# Nanobody variants against a basic, polar site on OGG1

The site on OGG1, the N-glycosylase/DNA lyase of Arabidopsis thaliana, posed a problem of charge and hydration. Helices bearing lysine and arginine flanked an asparagine-rich loop and a glycine-rich turn. Such groups interact well with water, so a binder that covers them has to compensate for the water it displaces.

All structures and binding outcomes described here were computed rather than measured.

Target sequence: MKRPRPTSQPSISSTVKPPLSPPVTPILKQKLHRTGTPKWFPLKLTHTELTLPLTFPTGQTFRWKKTGAIQYSGTIGPHLVSLRQRPGDDAVSYCVHCSTSPKSAELALLDFLNAEISLAELWSDFSKKDPRFGELARHLRGARVLRQDPLECLIQFLCSSNNNIARITKMVDFVSSLGLHLGDIDGFEFHQFPSLDRLSRVSEEEFRKAGFGYRAKYITGTVNALQAKPGGGNEWLLSLRKVELQEAVAALCTLPGVGPKVAACIALFSLDQHSAIPVDTHVWQIATNYLLPDLAGAKLTPKLHGRVAEAFVSKYGEYAGWAQTLLFIAELPAQKTLLQSFSQPINKLDESAEVNETSCDTLKP

Starting nanobody (VHH) sequence: QVQLVESGGGLVQPGGSLRLSCAASGFTFSSYEMTWVRQAPGKGPEWIASITTAGSWMEDDSTEGRFTISRDNAKNTLYLQMTSLKPEDTALYYCARQTQSEQMQAERTDVRGPGTQVTVSS

Predicted starting complex, target first:
Amino acid sequence: MKRPRPTSQPSISSTVKPPLSPPVTPILKQKLHRTGTPKWFPLKLTHTELTLPLTFPTGQTFRWKKTGAIQYSGTIGPHLVSLRQRPGDDAVSYCVHCSTSPKSAELALLDFLNAEISLAELWSDFSKKDPRFGELARHLRGARVLRQDPLECLIQFLCSSNNNIARITKMVDFVSSLGLHLGDIDGFEFHQFPSLDRLSRVSEEEFRKAGFGYRAKYITGTVNALQAKPGGGNEWLLSLRKVELQEAVAALCTLPGVGPKVAACIALFSLDQHSAIPVDTHVWQIATNYLLPDLAGAKLTPKLHGRVAEAFVSKYGEYAGWAQTLLFIAELPAQKTLLQSFSQPINKLDESAEVNETSCDTLKP
Amino acid sequence: QVQLVESGGGLVQPGGSLRLSCAASGFTFSSYEMTWVRQAPGKGPEWIASITTAGSWMEDDSTEGRFTISRDNAKNTLYLQMTSLKPEDTALYYCARQTQSEQMQAERTDVRGPGTQVTVSS
């Protein structure tokens, strides 16, 4: 039995909203152009620069869907796009189902993929610093870090507390349904992510009834805090791209439900903070096995988060978050199976994580 | 010590029904969100449904509305009512406790039971 669907229109809330002044661009009801028969174009990213299964279903975003055997679809602002990777083709291809214009959709897609950052160059650098990384990179090429909208990223990761990927995805689908419907692909509905104003009209009780549990108060509290920011909450979030990582993390941790791990996720996946390290139990195991062996057997504490992050940055440099992302992906069940088929474990990274058969869905930080 | 023990599995014909139970002990059951997961031979674990402390729930679309998660806090018991069972529902079903701490996650407290086998065949 499917649970009752909450209405797409929240009740008119008595919540008092602080004055918000859109700082630069008015909210535009831009004309959307829908394409009935999609045309596919090559993207200037090869398989070594982008591999869809190593980028999208890996816990950095929960808004992209597998919409075919070799296809993933999602939205970027007002644009609904699909990506596909045919075996034997060198380049990834894309198509636009809905957009303000085809050119703006292409530019938004390249920006979202961080396409100006060469993965080959990063992997080469990491491999020189750590031969173990080089072995992983041979088998797991194209694991990119996305450049998501900060509000969208923030709300997704508020849903992630003590939660598994499938349940997070259902929560994020509910939030997405509050935004403008852009189209359906392979039985999935796709929506533009709701604005901060739209989110402010959903009460804590509505989120609780939808199954969010205690995360409901984090979402509503964070939305209220963002609306109170002078100049607007979206502009405040965007401004964190221009400050040092420690300042960005400190600012994010003032928001309800945002601790160090969630703040690092937002920083890495949406704020151009390429050295951010989202520390969870898997990353802790990697760190104690190979970077901080003197801490093997110790419990992860808030104080030790900084030590782990420092160790990764010391090892891999200013893009350490990209290196950590690959190491995290290597711990996922599908990738573990693939890596084990090449017969040698990637050093000792997997030893403690492999013995806990239930942790992959429920202990994801 | 925290313990979860599932029961109610067994062999059932297609179209049949089963009610799975998960008896909880060693913790304040009513304070935790709870989850059902299943694992078929040769496949990874599959999330089925979760229920909040207040009784609201979410379920995976693959169940097609055929499964209902519920809880009885007075009996410290979690339930999964399954109807219209299909051969593809054959799996080991287990319950798990989700950490509810609003504080920084400092410990791994995710607890699961050993599971109960459900086999759907004619």

Residues were numbered sequentially along each chain, without an antibody numbering scheme. In the starting model, binder E33 formed salt bridges with target R167 and R215, and binder D61 paired with target K170. The nanobody's W47 and M58 lay against the helix carrying that lysine, while CDR3 hydrogen-bonded to target N162.

## CDR3 beside the asparagine loop

The mutation T99->N, in CDR3, was predicted to be harmless but no improvement on the start. Threonine had rested against target N162 and hydrogen-bonded to it through the binder backbone. Asparagine kept that bond, which needs no particular side chain, but lost the packing. As the pose shifted, binder M58 left target K170 and F212, and the framework gained contacts near the target's C-terminus. The starting sequence remained the working design.

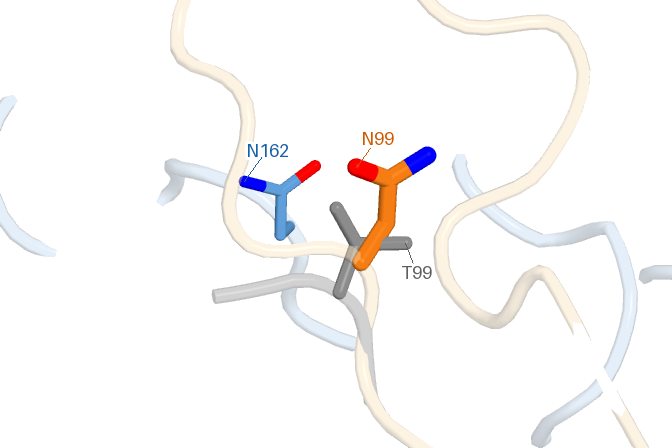
Binder T99->N beside target N162, with the old side chain in gray, the new one in orange and the target in blue. Dashes in these pictures mark polar contacts in a single prediction; the text follows the consensus of the predictions, so the two can differ.

Two positions along, S101->N was predicted to be helpful. Serine had made a backbone hydrogen bond to target N162, whereas asparagine only grazed that residue, so the local contacts did not explain the gain. It may have come from the adjusted pose, in which binder E102 hydrogen-bonded to target Y218 and binder R108 met target N163 and N164. The working design took up N101.

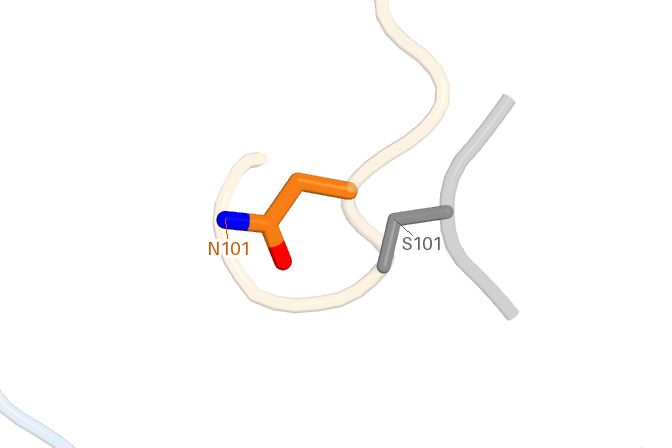
Binder S101->N, with no target residue near enough to be drawn.

## The CDR2 face and the length of CDR3

Together, W57->H in CDR2 and E102->F in CDR3 were predicted to be very harmful. Tryptophan had brushed target A210 and G211, and histidine found no lasting partner. Phenylalanine gave up the glutamate's hydrogen bond and packing with target Y218, settling among target F157, S160, K261 and C265. In the shifted pose, binder W47 lost target N164 and binder T52 lost target G211. Accommodating the ring may have disturbed the wider interface, although neither mutation was tested alone. Both were dropped.

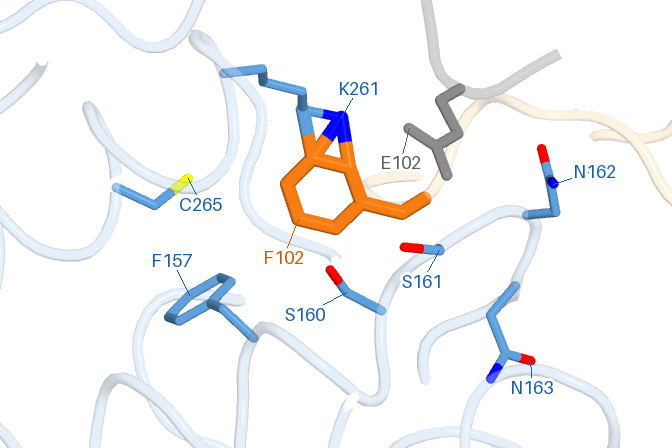
Binder E102->F among target F157, S160, K261 and C265, with the old binder overlaid on the new pose.

A design carrying R108->L and T109->Y, both in CDR3, was predicted to be helpful. Leucine lay against target N162, N163 and N164 just as arginine had, and tyrosine lightly touched target N164 where threonine had made no consistent contact. Removing a positive charge near a basic surface was one plausible benefit and the tyrosine's reach another, but their shares could not be separated. Both entered the working design.

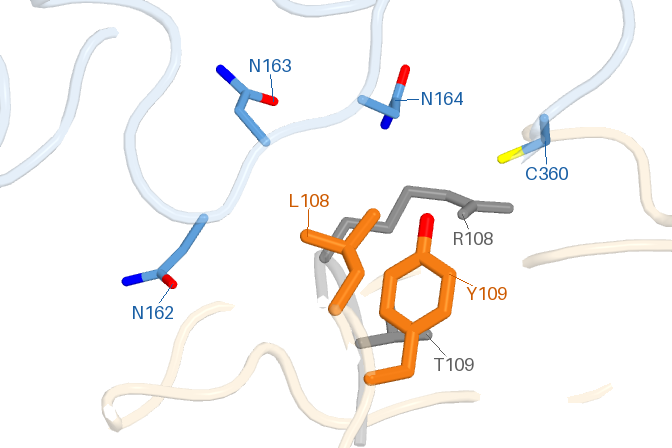
Binder R108->L and T109->Y with target N162, N163, N164 and C360.

The pairing of S50->R in CDR2 with T99->S in CDR3 was predicted to be severely harmful. Binder S50 had sat against target R167, and binder T99 against target N162. The mutant could not be placed reliably, leaving its contacts unknown. A long, positive side chain facing target R167 could have caused both crowding and repulsion, though the loss of threonine's methyl group may also have mattered. Neither mutation was kept.

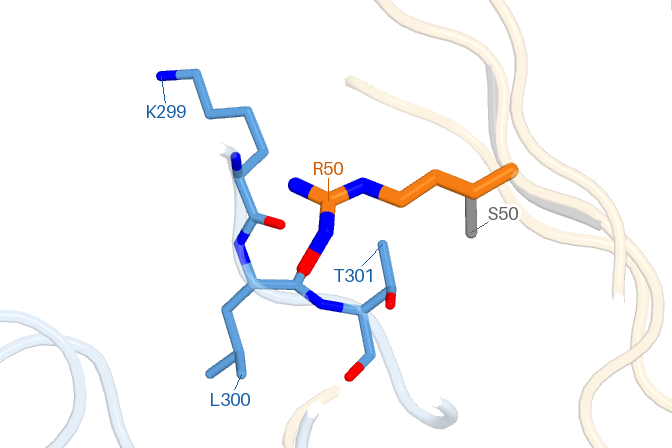
Binder S50->R with target K299, L300 and T301, the old binder superimposed on the new pose.

Within CDR2, S50->V with T52->W was predicted to be very harmful. Serine had contacted target R167, and threonine had fitted against target G211 and G213. No trustworthy pose emerged for the new pair. Glycines let a partner approach the backbone closely, so tryptophan may have been too large for that space; valine also removed a hydroxyl beside the target arginine. The working design stood unchanged.

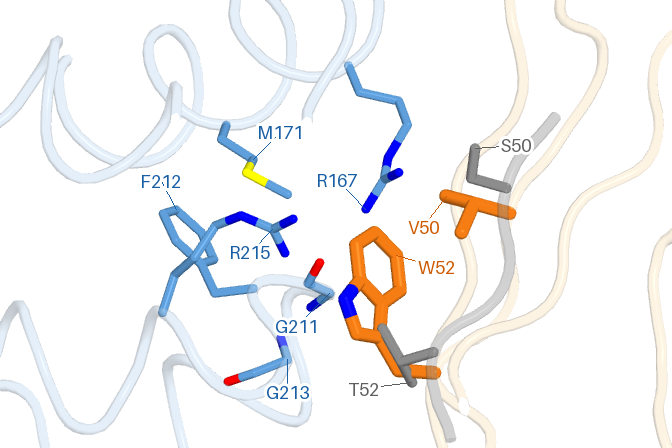
Binder T52->W and S50->V with target R167, M171, G211, F212, G213 and R215.

On its own, L108->N in CDR3 was predicted to be harmless, with no clear gain. Asparagine retained target N163 and N164 and exchanged target N162 for C360, while the shifted binder picked up contacts near both ends of the target chain. Since a polar residue did about as well as leucine, this position did not appear to need a hydrophobic side chain. The working design kept L108.

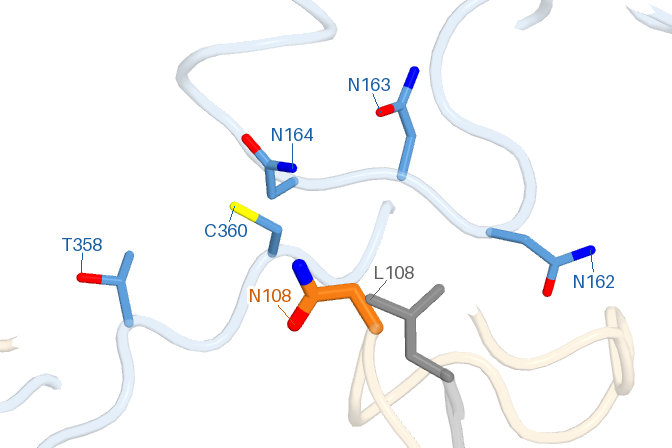
Binder L108->N with target N162, N163, N164, T358 and C360.

Combining M58->Y in CDR2 with Y109->S in CDR3 was predicted to be strongly harmful. Methionine had nestled against target K170, M171 and G211, whereas binder Y109 had only skimmed target N164. The new complex was too uncertain for contacts to be assigned. A rigid ring may have fitted poorly where flexible methionine had lain, but a cost from shortening residue 109 could not be excluded. The pair was set aside.

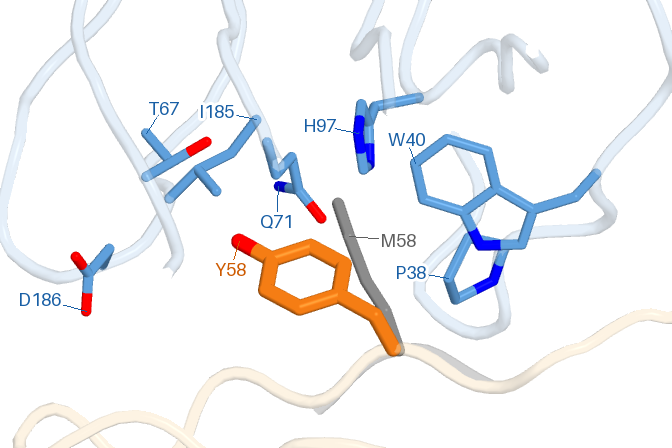
Binder M58->Y with target P38, W40, T67, Q71 and H97, the old binder overlaid on the new pose.

Made together, S50->T in CDR2 and L108->P in CDR3 were predicted to be slightly helpful. Threonine preserved the contact with target R167, and proline held target N163 and N164 while releasing N162. The pose moved, separating binder T52 from target G213 but bringing binder M104 onto target P302. Hydrogen bonds appeared from the binder's N101 backbone to target N162 and from binder Q105 to target S161. Proline may have favored a useful loop shape, although threonine could equally have contributed. Both were carried into the working design.

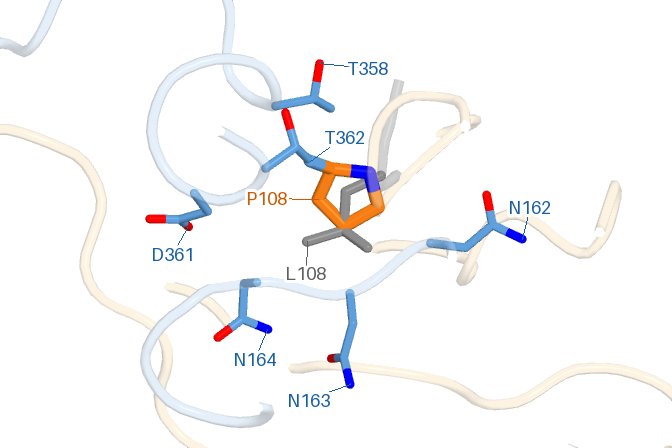
Binder L108->P with target N162, N163, N164, T358, D361 and T362, the old binder superimposed on the new pose.

## CDR2 against the basic helices

E59->S was predicted to be harmless, leaving the design about level. Both residues hydrogen-bonded to target K170 through the binder backbone, which probably explained why the acid was dispensable even beside a lysine. With the change in pose, binder G55 and S56 reached target R3, while binder E102 lost its packing against target Y214 and Y218. The mutation was not adopted.

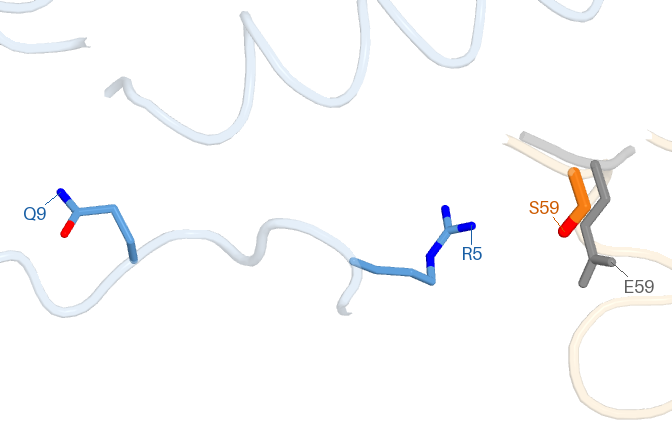
Binder E59->S with target R5 and Q9.

At the neighboring position, M58->N was predicted to be neither helpful nor harmful. Methionine had contacted target K170, M171, G211 and F212. Asparagine instead lay against target R167 and G211, hydrogen-bonding to that arginine and to the backbone of target A210. These polar bonds may have offset the lost hydrophobic packing, though the shifted pose also added framework contacts and cost CDR3 hydrogen bonds. M58 stayed in the working design.

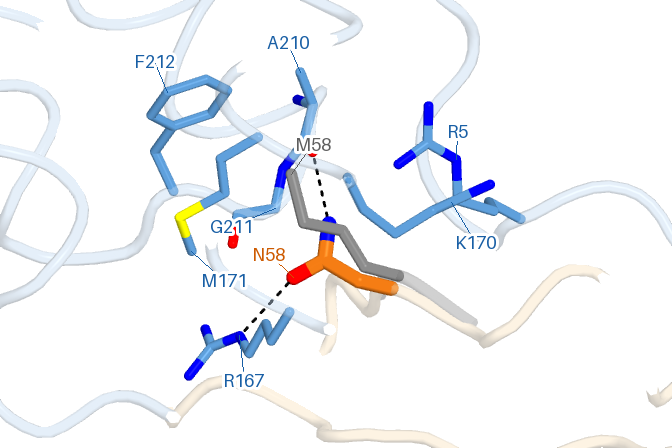
Binder M58->N among target R167, K170, M171, A210, G211 and F212.

The single mutation S56->D was predicted to be helpful. Serine had hydrogen-bonded to the backbone of target K209; aspartate formed a salt bridge with that lysine and rested against both it and target R208. Binder T52 regained target G213, although binder Q105 lost target S161 and binder E102 lost target Y214. Charge pairing with the basic helix was the likeliest source of the gain, and D56 joined the working design.

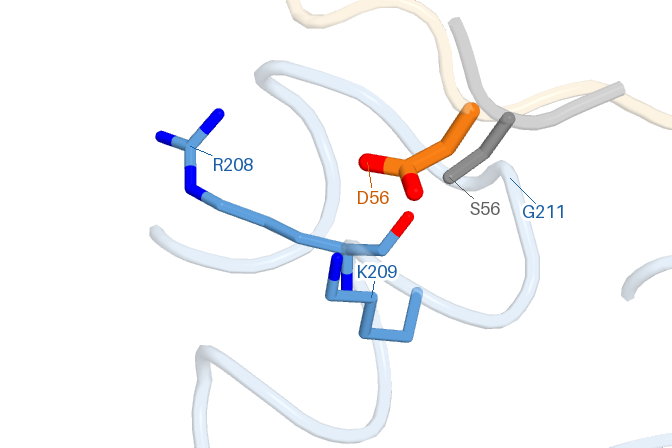
Binder S56->D beside target R208, K209 and G211.

## CDR1 and the middle of CDR3

With E33->Q in CDR1 and M104->A in CDR3, the combined change was predicted to be very harmful. Glutamate had formed salt bridges with target R167 and R215, while neutral glutamine offered a hydrogen bond to R167 and contact with target Y214. Methionine had lain against target L300, P302 and H305, its backbone bonded to that of target T281; alanine touched only target K261. Lost charge pairing and lost packing were both credible causes, and neither mutation was retained.

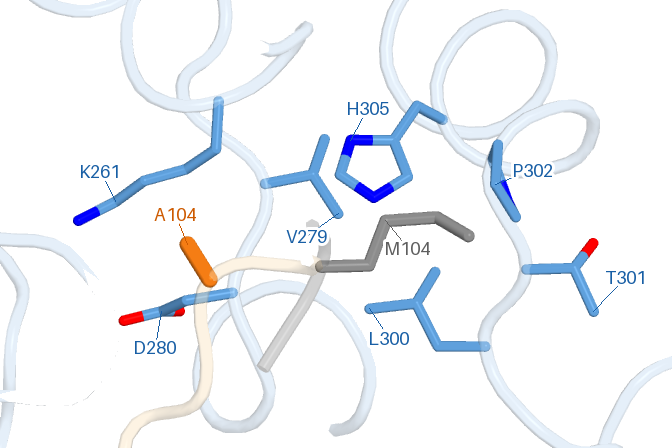
Binder M104->A with target K261, V279, D280, L300, P302 and H305.

In CDR3, Q100->E plus A106->I was predicted to be harmless but without benefit. Glutamine had grazed target N162, and glutamate made similarly faint contact with target N162 and Y214. Isoleucine kept alanine's contacts with target D280 and H282 and reached target F328, but lacked its backbone hydrogen bond to target T281. Binder M104 also left target L300 for other neighbors. The gains and losses apparently balanced, and the working design was left as it was.

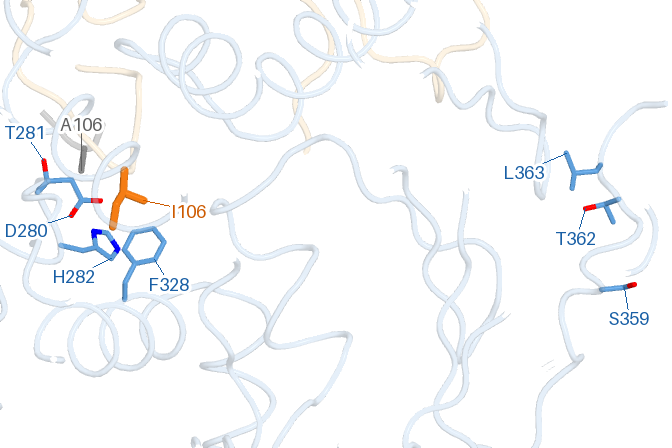
Binder A106->I with target D280, T281, H282 and F328.

## The whole interface

The best design overall carried S50->T, S56->D, S101->N, R108->P and T109->Y. It was predicted to be far better than the start, and its interface was modelled with confidence.

Final sequence: QVQLVESGGGLVQPGGSLRLSCAASGFTFSSYEMTWVRQAPGKGPEWIATITTAGDWMEDDSTEGRFTISRDNAKNTLYLQMTSLKPEDTALYYCARQTQNEQMQAEPYDVRGPGTQVTVSS

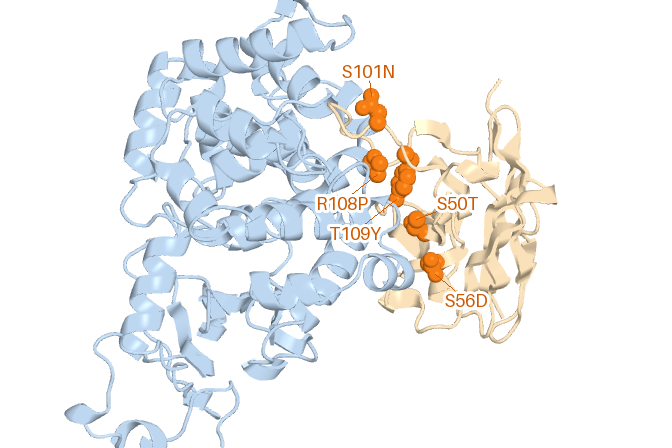
The final complex, with the target in pale blue, the binder in pale orange and side chains that differ from the start as orange spheres.

The predictions favored acids placed where their side chains could reach the target's positive charges: binder E33 at target R167 and R215, binder D56 at target K209, and binder D61 at target K170. Around them, binder W47 and M58 supplied broad packing, with asparagine a tolerated alternative at 58. Small hydroxyl-bearing residues at binder positions 50 and 52 suited target R167 and the glycine-rich turn.

In CDR3, the favored arrangement placed Q98, T99, P108 and Y109 along target N162 to N164, with asparagine preferred to serine at binder position 101. Binder E102 hydrogen-bonded to target Y218, while binder M104 and A106 combined nonpolar packing with backbone bonds to target T281.

The predictions disfavored designs that put arginine at binder position 50 or aromatic rings at 52, 58 or 102, or that removed the charge at 33 and the long side chain at 104. Each of those warnings came from a double mutation, so the responsibility of any one residue remained an inference.